Talking Through a Nanobody Against a KTSC Domain Protein

The surface in question was a greasy one: a helix lined with aromatic and aliphatic side chains, one arginine among them, bordered by small residues on one side and a histidine on the other. It belonged to a KTSC domain-containing protein from Actinomycetota, and the binder laid over it was a nanobody. Each verdict below sums up how a computer model saw the interface; the structures were computed too, and no laboratory measured any of it.

The target sequence was: MIDVRMVPVASSNLAEVGYEGGNLYVRFRSGGLYVYSGVPPATHAALMGAASKGSYLHRFVKLFHPCRRVG

The starting nanobody was: QVQLQESGGGLVQAGGSLRLSCAASGSTFPFELMGWYRQAPGKLRELVAAILVDGRTKYADSVKGRFTISRDNAKNTVYLQMNSLKAEDTAVYYCNAANIPRGNIYDYWGQGTQVTVSS

Computed backbone of the complex, before any changes:
């Protein structure tokens, strides 16, 4: 059970994003919920300000941070 | 105008070492992301290594333990130390840098430097 605040985002691939304690939570429009660990607060802020959140996630998060599915 | 210039490529015997450098000009601040890609004839360009401005790194599995990426943010320069070179490392190596001004991702590419590893 996830109990972090999830924020809806405007994106073709991402539905919601949450962040707490270095953990970046991403719900995809396909339905999966994933956690990326070790994500700095500045990276979360940059993702939320990105024009294409999917592209940002791919280039600056997925490559550098381990992830796991949690829902 | 951002320009990336690679150097340090050449011909080297298997088991040898090379150090690639890529200096960026036309930017007064460090790039968010810098990295190295390579392309052998008839193959797709593939990631070799990448490094973020804060030092986080990623390596292709095929180069882990042999190659080391580093950067000098003051010089806006990225390096690739390539040790224990193998014939399959032969490729044109391209420098990449990216920034995200105002939320848009801008990528820049060098012209490439040839690395040839002989047996």
């Amino acid at each position: 059970m996830i109990d972090v605040r999830m924020v809806p985002v405007a994106s073709s691939n991402l539905a919601e994003v949450g962040y707490e304690g270095g953990n970046l939570y991403v719900r995809f429009r396909s339905g999966g919920l994933y956690v990326y660990s070790g994500v700095p607060p500045a990276t979360h802020a940059a993702l939320m300000g990105a024009a294409s959140k999917g592209s940002y996630l791919h280039r600056f998060v997925k490559l550098f941070h381990p992830c796991r599915r949690v829902g | 105008q951002v320009q990336l210039q690679e150097s340090g490529g050449g011909l080297v015997q298997a088991g040898g070492s090379l150090r690639l450098s890529c200096a960026a000009s036309g930017s007064t601040f460090p790039f968010e992301l810098m990295g190295w890609y390579r392309q052998a004839p008839g193959k797709l360009r593939e990631l070799v290594a990448a490094i973020l401005v804060d030092g986080r790194t990623k390596y292709a599995d095929s180069v882990k333990g042999r190659f080391t990426i580093s950067r000098d943010n003051a010089k806006n320069t990225v390096y690739l130390q390539m040790n224990s070179l193998k014939a399959e490392d032969t490729a044109v190596y391209y420098c990449n840098a990216a920034n995200i001004p105002r939320g848009n991702i801008y990528d820049y590419w060098g012209q490439g430097t040839q690395v040839t590893v002989s047996s």

Residues are numbered sequentially along each chain, not by an antibody scheme. On the target, the helix offered Tyr56, Arg59, Phe60, Leu63 and Phe64, with Pro40, Ala51 and His65 in nearby loops. On the binder, Glu32 and Leu33 in CDR1 lay against Phe60, and Leu33 also reached Phe64. Framework Leu47 met Leu63. From CDR2 came Ala50, Leu52, Arg56 and Lys58, and from CDR3 Asn96, Ile100, Gly103, Ile105 and Asp107. Every mutant was compared with the best design so far, the incumbent.

1. The first mutant carried Glu32→Lys in CDR1 and Arg56→Tyr in CDR2. Glu32 had rested on target Phe60. Arg56 had packed against Pro40 and His65 and hydrogen-bonded to Thr43 and His65. The pair was expected to reduce affinity, so the incumbent stayed. The model gave no trustworthy placement for either new side chain. One mutation reversed a charge and the other removed one, and either change may have hurt; the pair could not tell us which.

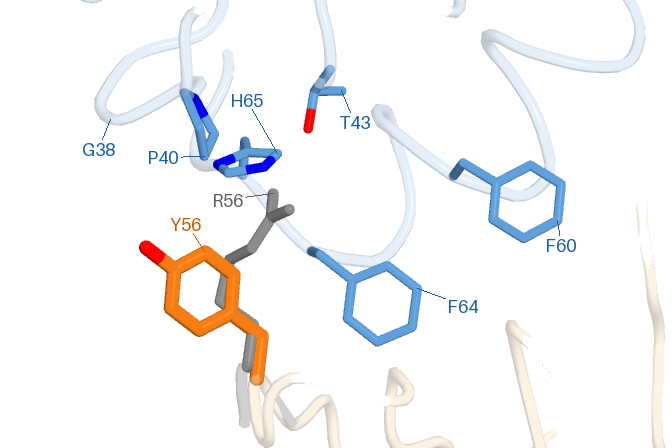
Arg56→Tyr, with the old side chain in gray, the new one in orange, and target residues Pro40, Thr43, Phe60, Phe64 and His65 among those in blue. Only one of the repeated predictions is pictured each time, with dashes for its possible hydrogen bonds; the discussion ignores those that don't recur across predictions.

2. Next came Leu52→Met in CDR2. Leu52 had packed on target Phe64. As a predicted binder, this mutant was about level with the incumbent, which was kept. The pose was too uncertain for its contacts to be read. Both side chains are hydrophobic and similar in size, which probably explains why so little changed.

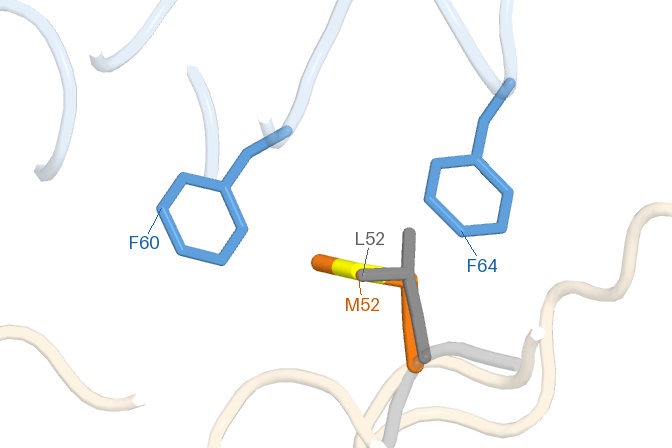
Leu52→Met beside target residues Phe60 and Phe64.

3. The third mutant combined Lys58→Arg in CDR2 with Asn104→Val in CDR3. Lys58 had packed on target Leu63 and Phe64, while Asn104 only grazed Ala51. Together the mutations made a better predicted binder, and both were carried forward in a new incumbent. Arg58 still lay on Leu63 and Phe64, and Val104 still just brushed Ala51. With the contacts unchanged, the model did not show where the gain came from, or which mutation supplied it.

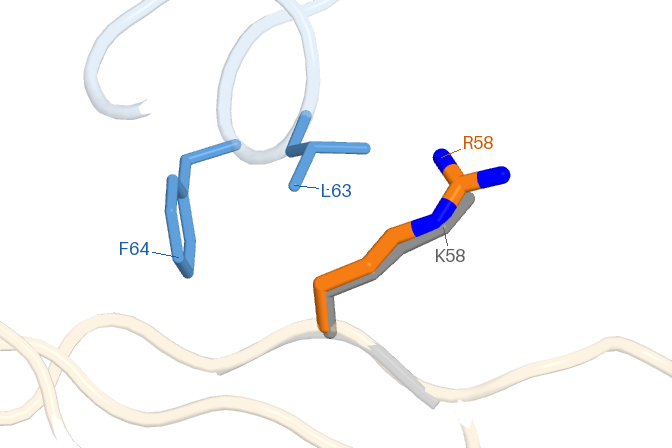
Lys58→Arg beside target residues Leu63 and Phe64.

4. Then Leu52→Ile in CDR2 was paired with Ile105→Phe in CDR3. In the incumbent, Leu52 packed on target Phe60 and Phe64, and Ile105 on Ser55 and Phe60. This mutant was expected to reduce affinity by a large margin, and neither mutation was kept. No dependable pose came out of it. Phe is bulkier than Ile and may have been too large for its place, but the change at Leu52 could equally have contributed.

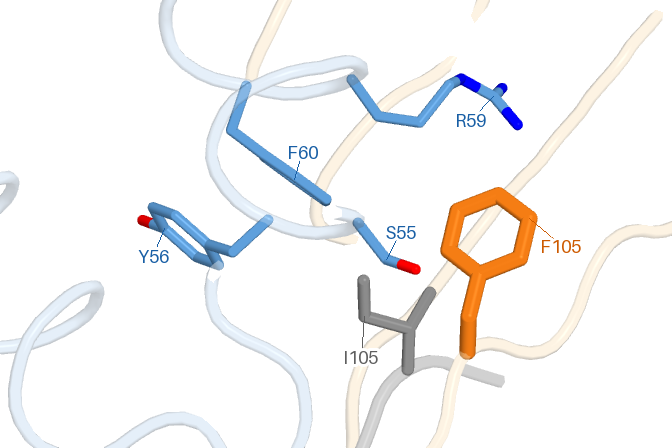
Ile105→Phe beside target residues Ser55, Tyr56, Arg59 and Phe60.

5. A single CDR3 mutation followed, Ala98→Leu. Ala98 had made only slight contact with target Arg59 and Phe60. The result was a far poorer predicted binder, and the incumbent held. The model could not settle on a placement for Leu98. Perhaps this version of the loop had no room for the larger side chain, though no contacts were available to test that idea.

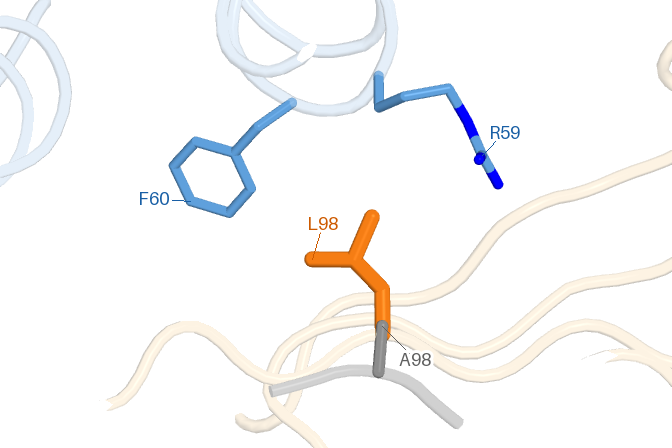
Ala98→Leu beside target residues Arg59 and Phe60.

6. Two positions along, the mutation was Ile100→Val. Ile100 had packed on target Tyr56. This mutant was expected to enhance affinity, and Val100 entered the new incumbent. The shorter side chain kept Tyr56 and also packed on Phe60. Losing one carbon may have let the loop settle more comfortably against both aromatic rings.

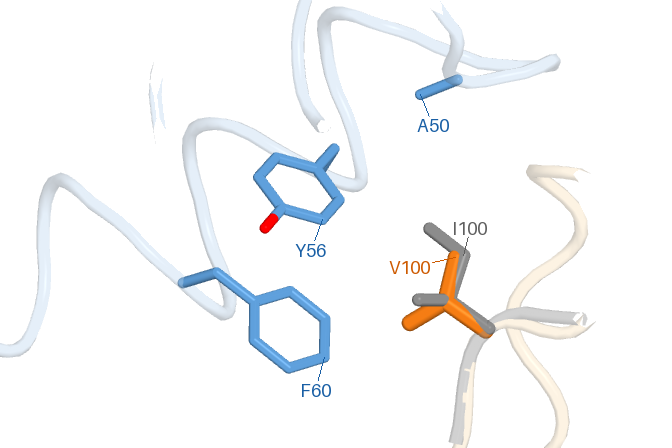
Ile100→Val beside target residues Ala50, Tyr56 and Phe60.

7. The next mutant joined Arg56→Leu in CDR2 to Val100→Ala in CDR3. Arg56 had packed on target Pro40 and His65 and hydrogen-bonded to Thr43 and His65; Val100 had packed on Tyr56 and Phe60. A large drop in affinity was predicted, and the incumbent remained. Leu56 packed on Phe64 instead, Ala100 kept both of its neighbors, and binder Leu52 lost Phe60. Leu cannot make the side-chain hydrogen bonds that Arg56 had made, a likely part of the cost, but the smaller Ala100 was not tested separately.

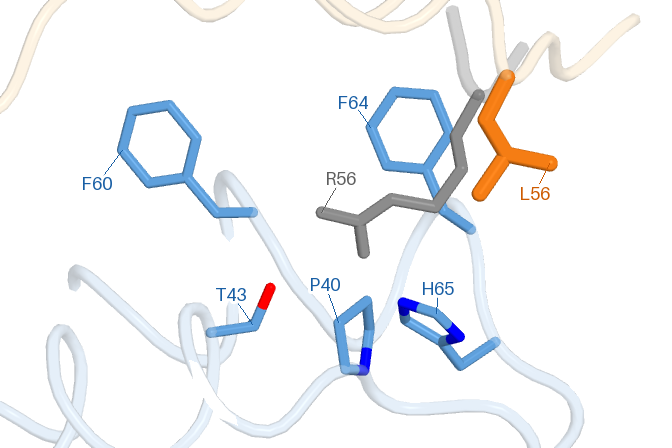
Arg56→Leu beside target residues Pro40, Thr43, Phe60, Phe64 and His65.

8. Asn99→Ile, also in CDR3, was tried alone. Asn99 had no steady contact with the target. The mutant was a better predicted binder, and Ile99 was carried forward. Ile99 made no steady target contact either, and neighboring Val100 even gave up its packing on Tyr56. The contacts therefore did not explain the gain; an effect within the binder's own loop is possible, but it was not shown.

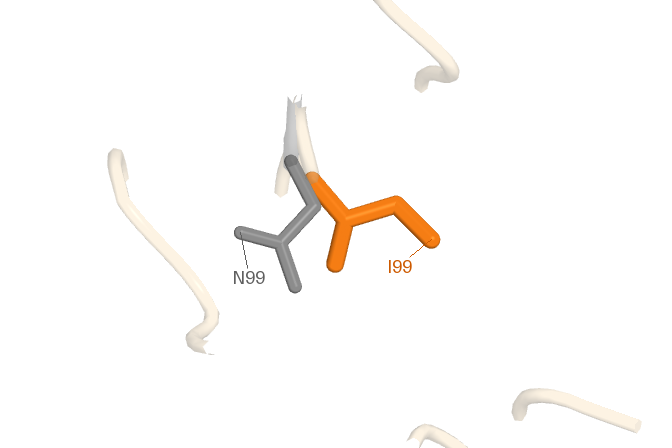
Asn99→Ile, with no target residue close enough to be drawn.

9. Two CDR3 mutations came together here, Val100→Phe and Gly103→Ser. Val100 now packed on target Phe60, and Gly103 shared a backbone-to-backbone hydrogen bond with Ala51. The pair made a far poorer predicted binder and was dropped. Ser103 kept that bond, added a side-chain hydrogen bond to the backbone of Gly49, and packed on Ala50. Phe100 met Ala46, Ala50 and Tyr56 but no longer Phe60, while binder Arg56 regained His65. More contacts did not mean a better design. The larger Phe may have fitted poorly, though Ser103 could share the blame.

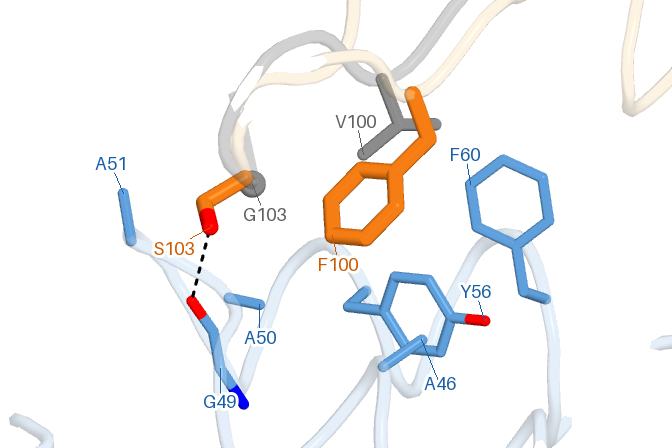
Val100→Phe and Gly103→Ser beside target residues Ala46, Gly49, Ala50, Ala51, Tyr56 and Phe60.

10. In CDR2, Leu52→Met was paired with Asp54→Ser. Leu52 had packed on target Phe60 and Phe64, and Asp54 had just touched Pro40. This mutant was expected to reduce affinity strongly, so the incumbent stayed. Met52 held both phenylalanines, while Ser54 lost its faint contact. Elsewhere, Leu33 gained Arg59, Leu47 lost Leu63, and Arg56 gave up Pro40 and Thr43 for Phe64 and its backbone. Met52 alone had been roughly neutral in the starting design, which casts some suspicion on losing the charge at Asp54, but the background had changed since then.

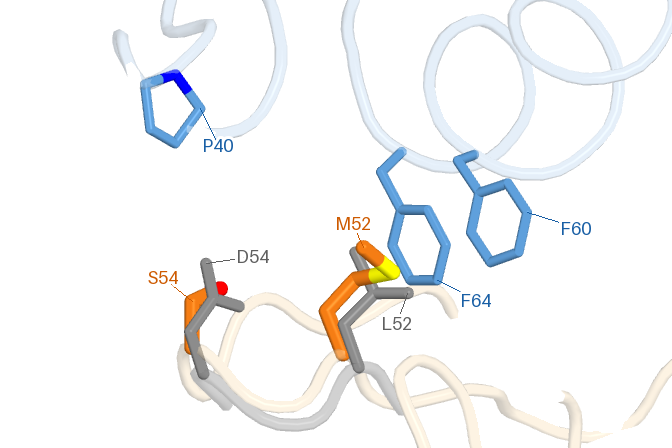
Leu52→Met and Asp54→Ser beside target residues Pro40, Phe60 and Phe64.

11. Asp54→Ser returned, this time with Leu52→Trp. The old contacts were the same: Leu52 on target Phe60 and Phe64, Asp54 lightly on Pro40. Again the mutant was a much poorer predicted binder, and neither mutation was adopted. The model offered no reliable pose. Trp is far larger than Leu and may have been difficult to fit, but Ser54 was present too.

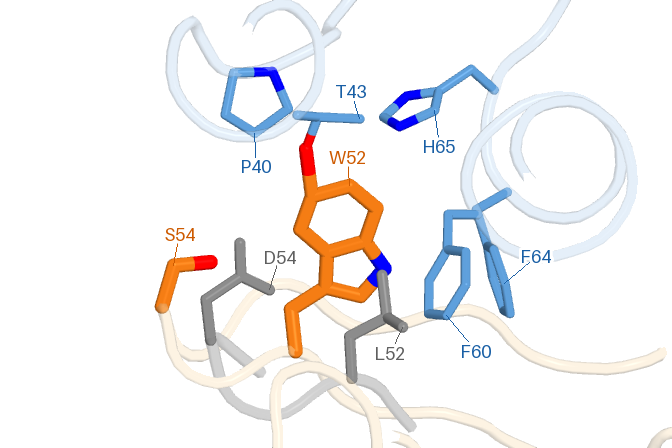
Leu52→Trp and Asp54→Ser beside target residues Pro40, Thr43, Phe60, Phe64 and His65.

12. Asp107→Glu, in CDR3, stood alone. Asp107 had formed a salt bridge with target Arg59. The mutant was expected to reduce affinity, and the incumbent was retained. Glu107 preserved the salt bridge, and Val100 recovered its packing on Tyr56. The charge was unchanged, so the longer side chain probably suited this spot less well.

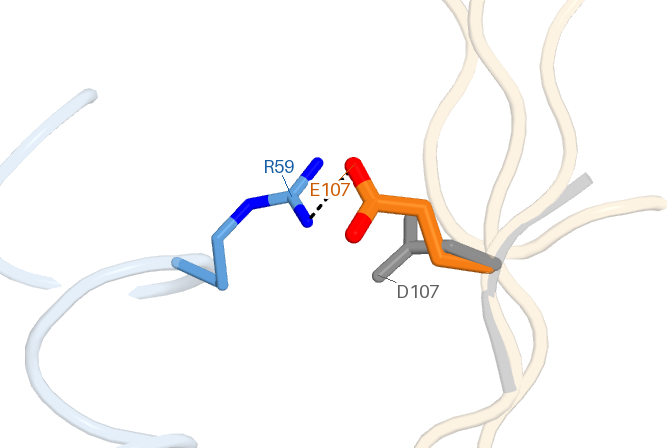
Asp107→Glu beside target residue Arg59.

13. Ala98→Leu was tried again, now in a loop carrying Ile99 and Val100. Ala98 had barely met target Arg59. This time the mutant was neither better nor worse as a predicted binder, and the incumbent was kept. Leu98 packed on both Arg59 and Phe60. The same mutation had been strongly unfavorable before Val100 and Ile99 were in place, so its effect seemed to depend on the surrounding loop. Which of those two changes mattered was not resolved.

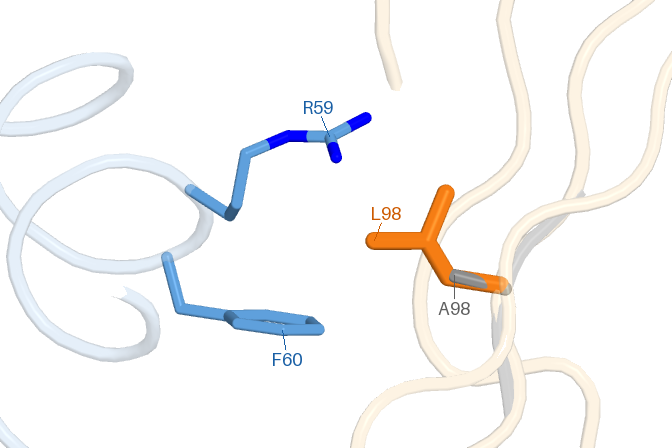
Ala98→Leu, in the later background, beside target residues Arg59 and Phe60.

14. The next pair was Gly103→Tyr and Val104→Thr, still in CDR3. Gly103 had its backbone hydrogen bond with target Ala51, and Val104 only skimmed the same residue. The predicted loss of affinity was large, and the incumbent was unchanged. The model found no pose it could stand behind. Putting a bulky Tyr where Gly had no side chain is a plausible cause, but the polar Thr104 came with it.

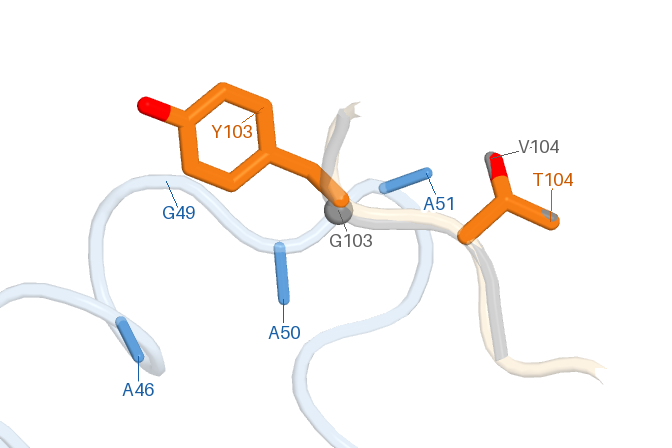
Gly103→Tyr and Val104→Thr beside target residues Ala46, Gly49, Ala50 and Ala51.

15. Position 107 came up once more, with Asp107→Gln. Asp107 still held its salt bridge to target Arg59. The mutant was a far poorer predicted binder, and Asp107 stayed. Gln107 made a hydrogen bond to Arg59 in place of the salt bridge, and Val100 again packed on Tyr56. Gln is about as long as Glu but has no charge, so the deeper loss here suggests that the negative charge itself mattered.

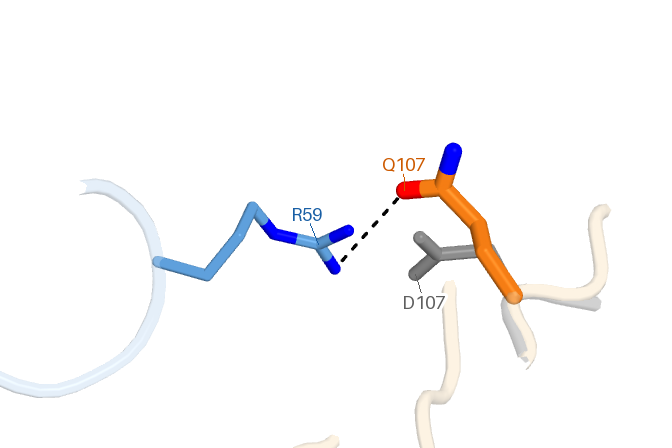
Asp107→Gln beside target residue Arg59.

16. This mutant brought Thr57→Ile in CDR2 together with Ala98→Leu in CDR3. Thr57 had lightly touched target Phe64, and Ala98 had done the same to Arg59. The pair was expected to enhance affinity, and both mutations joined the incumbent. Ile57 still made only light contact with Phe64, while Leu98 packed on Arg59 and Phe60. Leu98 alone had been neutral in this same background, so the gain needed Ile57, either by itself or in partnership with Leu98. The contacts did not say how Ile57 helped.

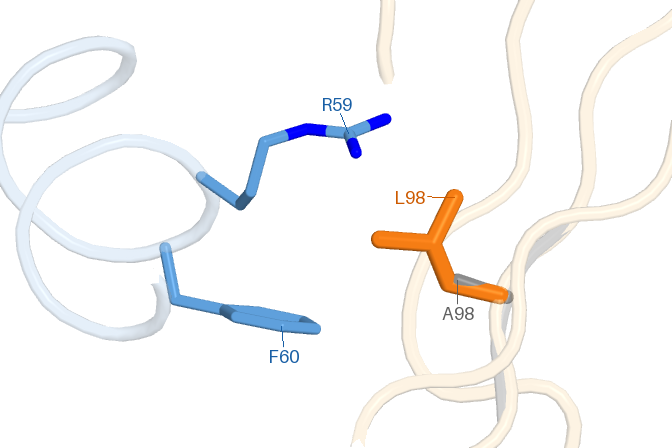
Ala98→Leu, from the mutant that also carried Thr57→Ile, beside target residues Arg59 and Phe60.

That last mutant was the overall best, and by a wide margin a better predicted binder than the starting design. It carried Ile57, Arg58, Leu98, Ile99, Val100 and Val104.

The final nanobody was: QVQLQESGGGLVQAGGSLRLSCAASGSTFPFELMGWYRQAPGKLRELVAAILVDGRIRYADSVKGRFTISRDNAKNTVYLQMNSLKAEDTAVYYCNALIVPRGVIYDYWGQGTQVTVSS

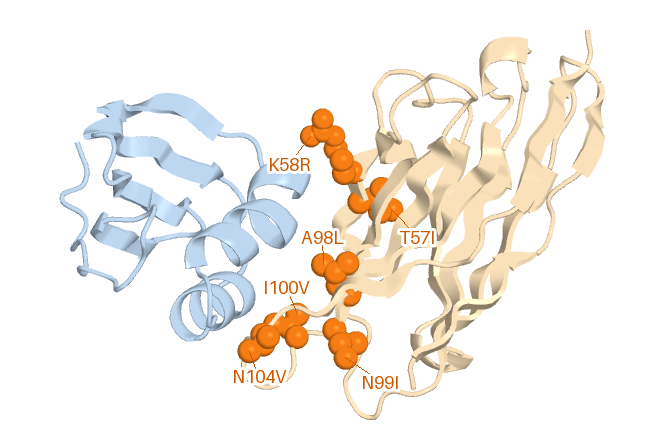
The whole final complex, with the target in pale blue, the binder in pale orange, and the side chains that differ from the start as orange spheres.

What, then, did this target want from a binder? The predictions favored a hydrophobic face for Phe60, Leu63 and Phe64, built from binder Leu33, Leu47, Ala50, Leu52 and Ile105. At position 52, Met alone was tolerated, while Ile, Trp and Met all appeared in much poorer pairs, so Leu was the safer choice. Position 100 favored a medium-sized Val: it improved on Ile, while Ala and Phe fared badly in company. Leu98 added packing on Arg59 and Phe60, but only once the loop around it suited it.

Around that face, the predictions favored precise polar contacts. Asp107 answered Arg59 best, since a longer acid was poorer and an uncharged amide poorer still. Arg56 served Pro40, Thr43 and His65, and both pairs that replaced it did worse. Arg58 packed on Leu63 and Phe64 and, in the final model, hydrogen-bonded to the backbone of Leu63, though its benefit was never separated from that of Val104. Gly103 was best left alone beside Ala51, and Asp54 probably was too, although each was changed only alongside another residue. The predictions advised against oversized side chains in the middle of CDR3 and against trading away the charge facing Arg59. They also gave a caution: a longer list of contacts did not guarantee a better design, and some gains, such as Ile99, came with no contact to explain them.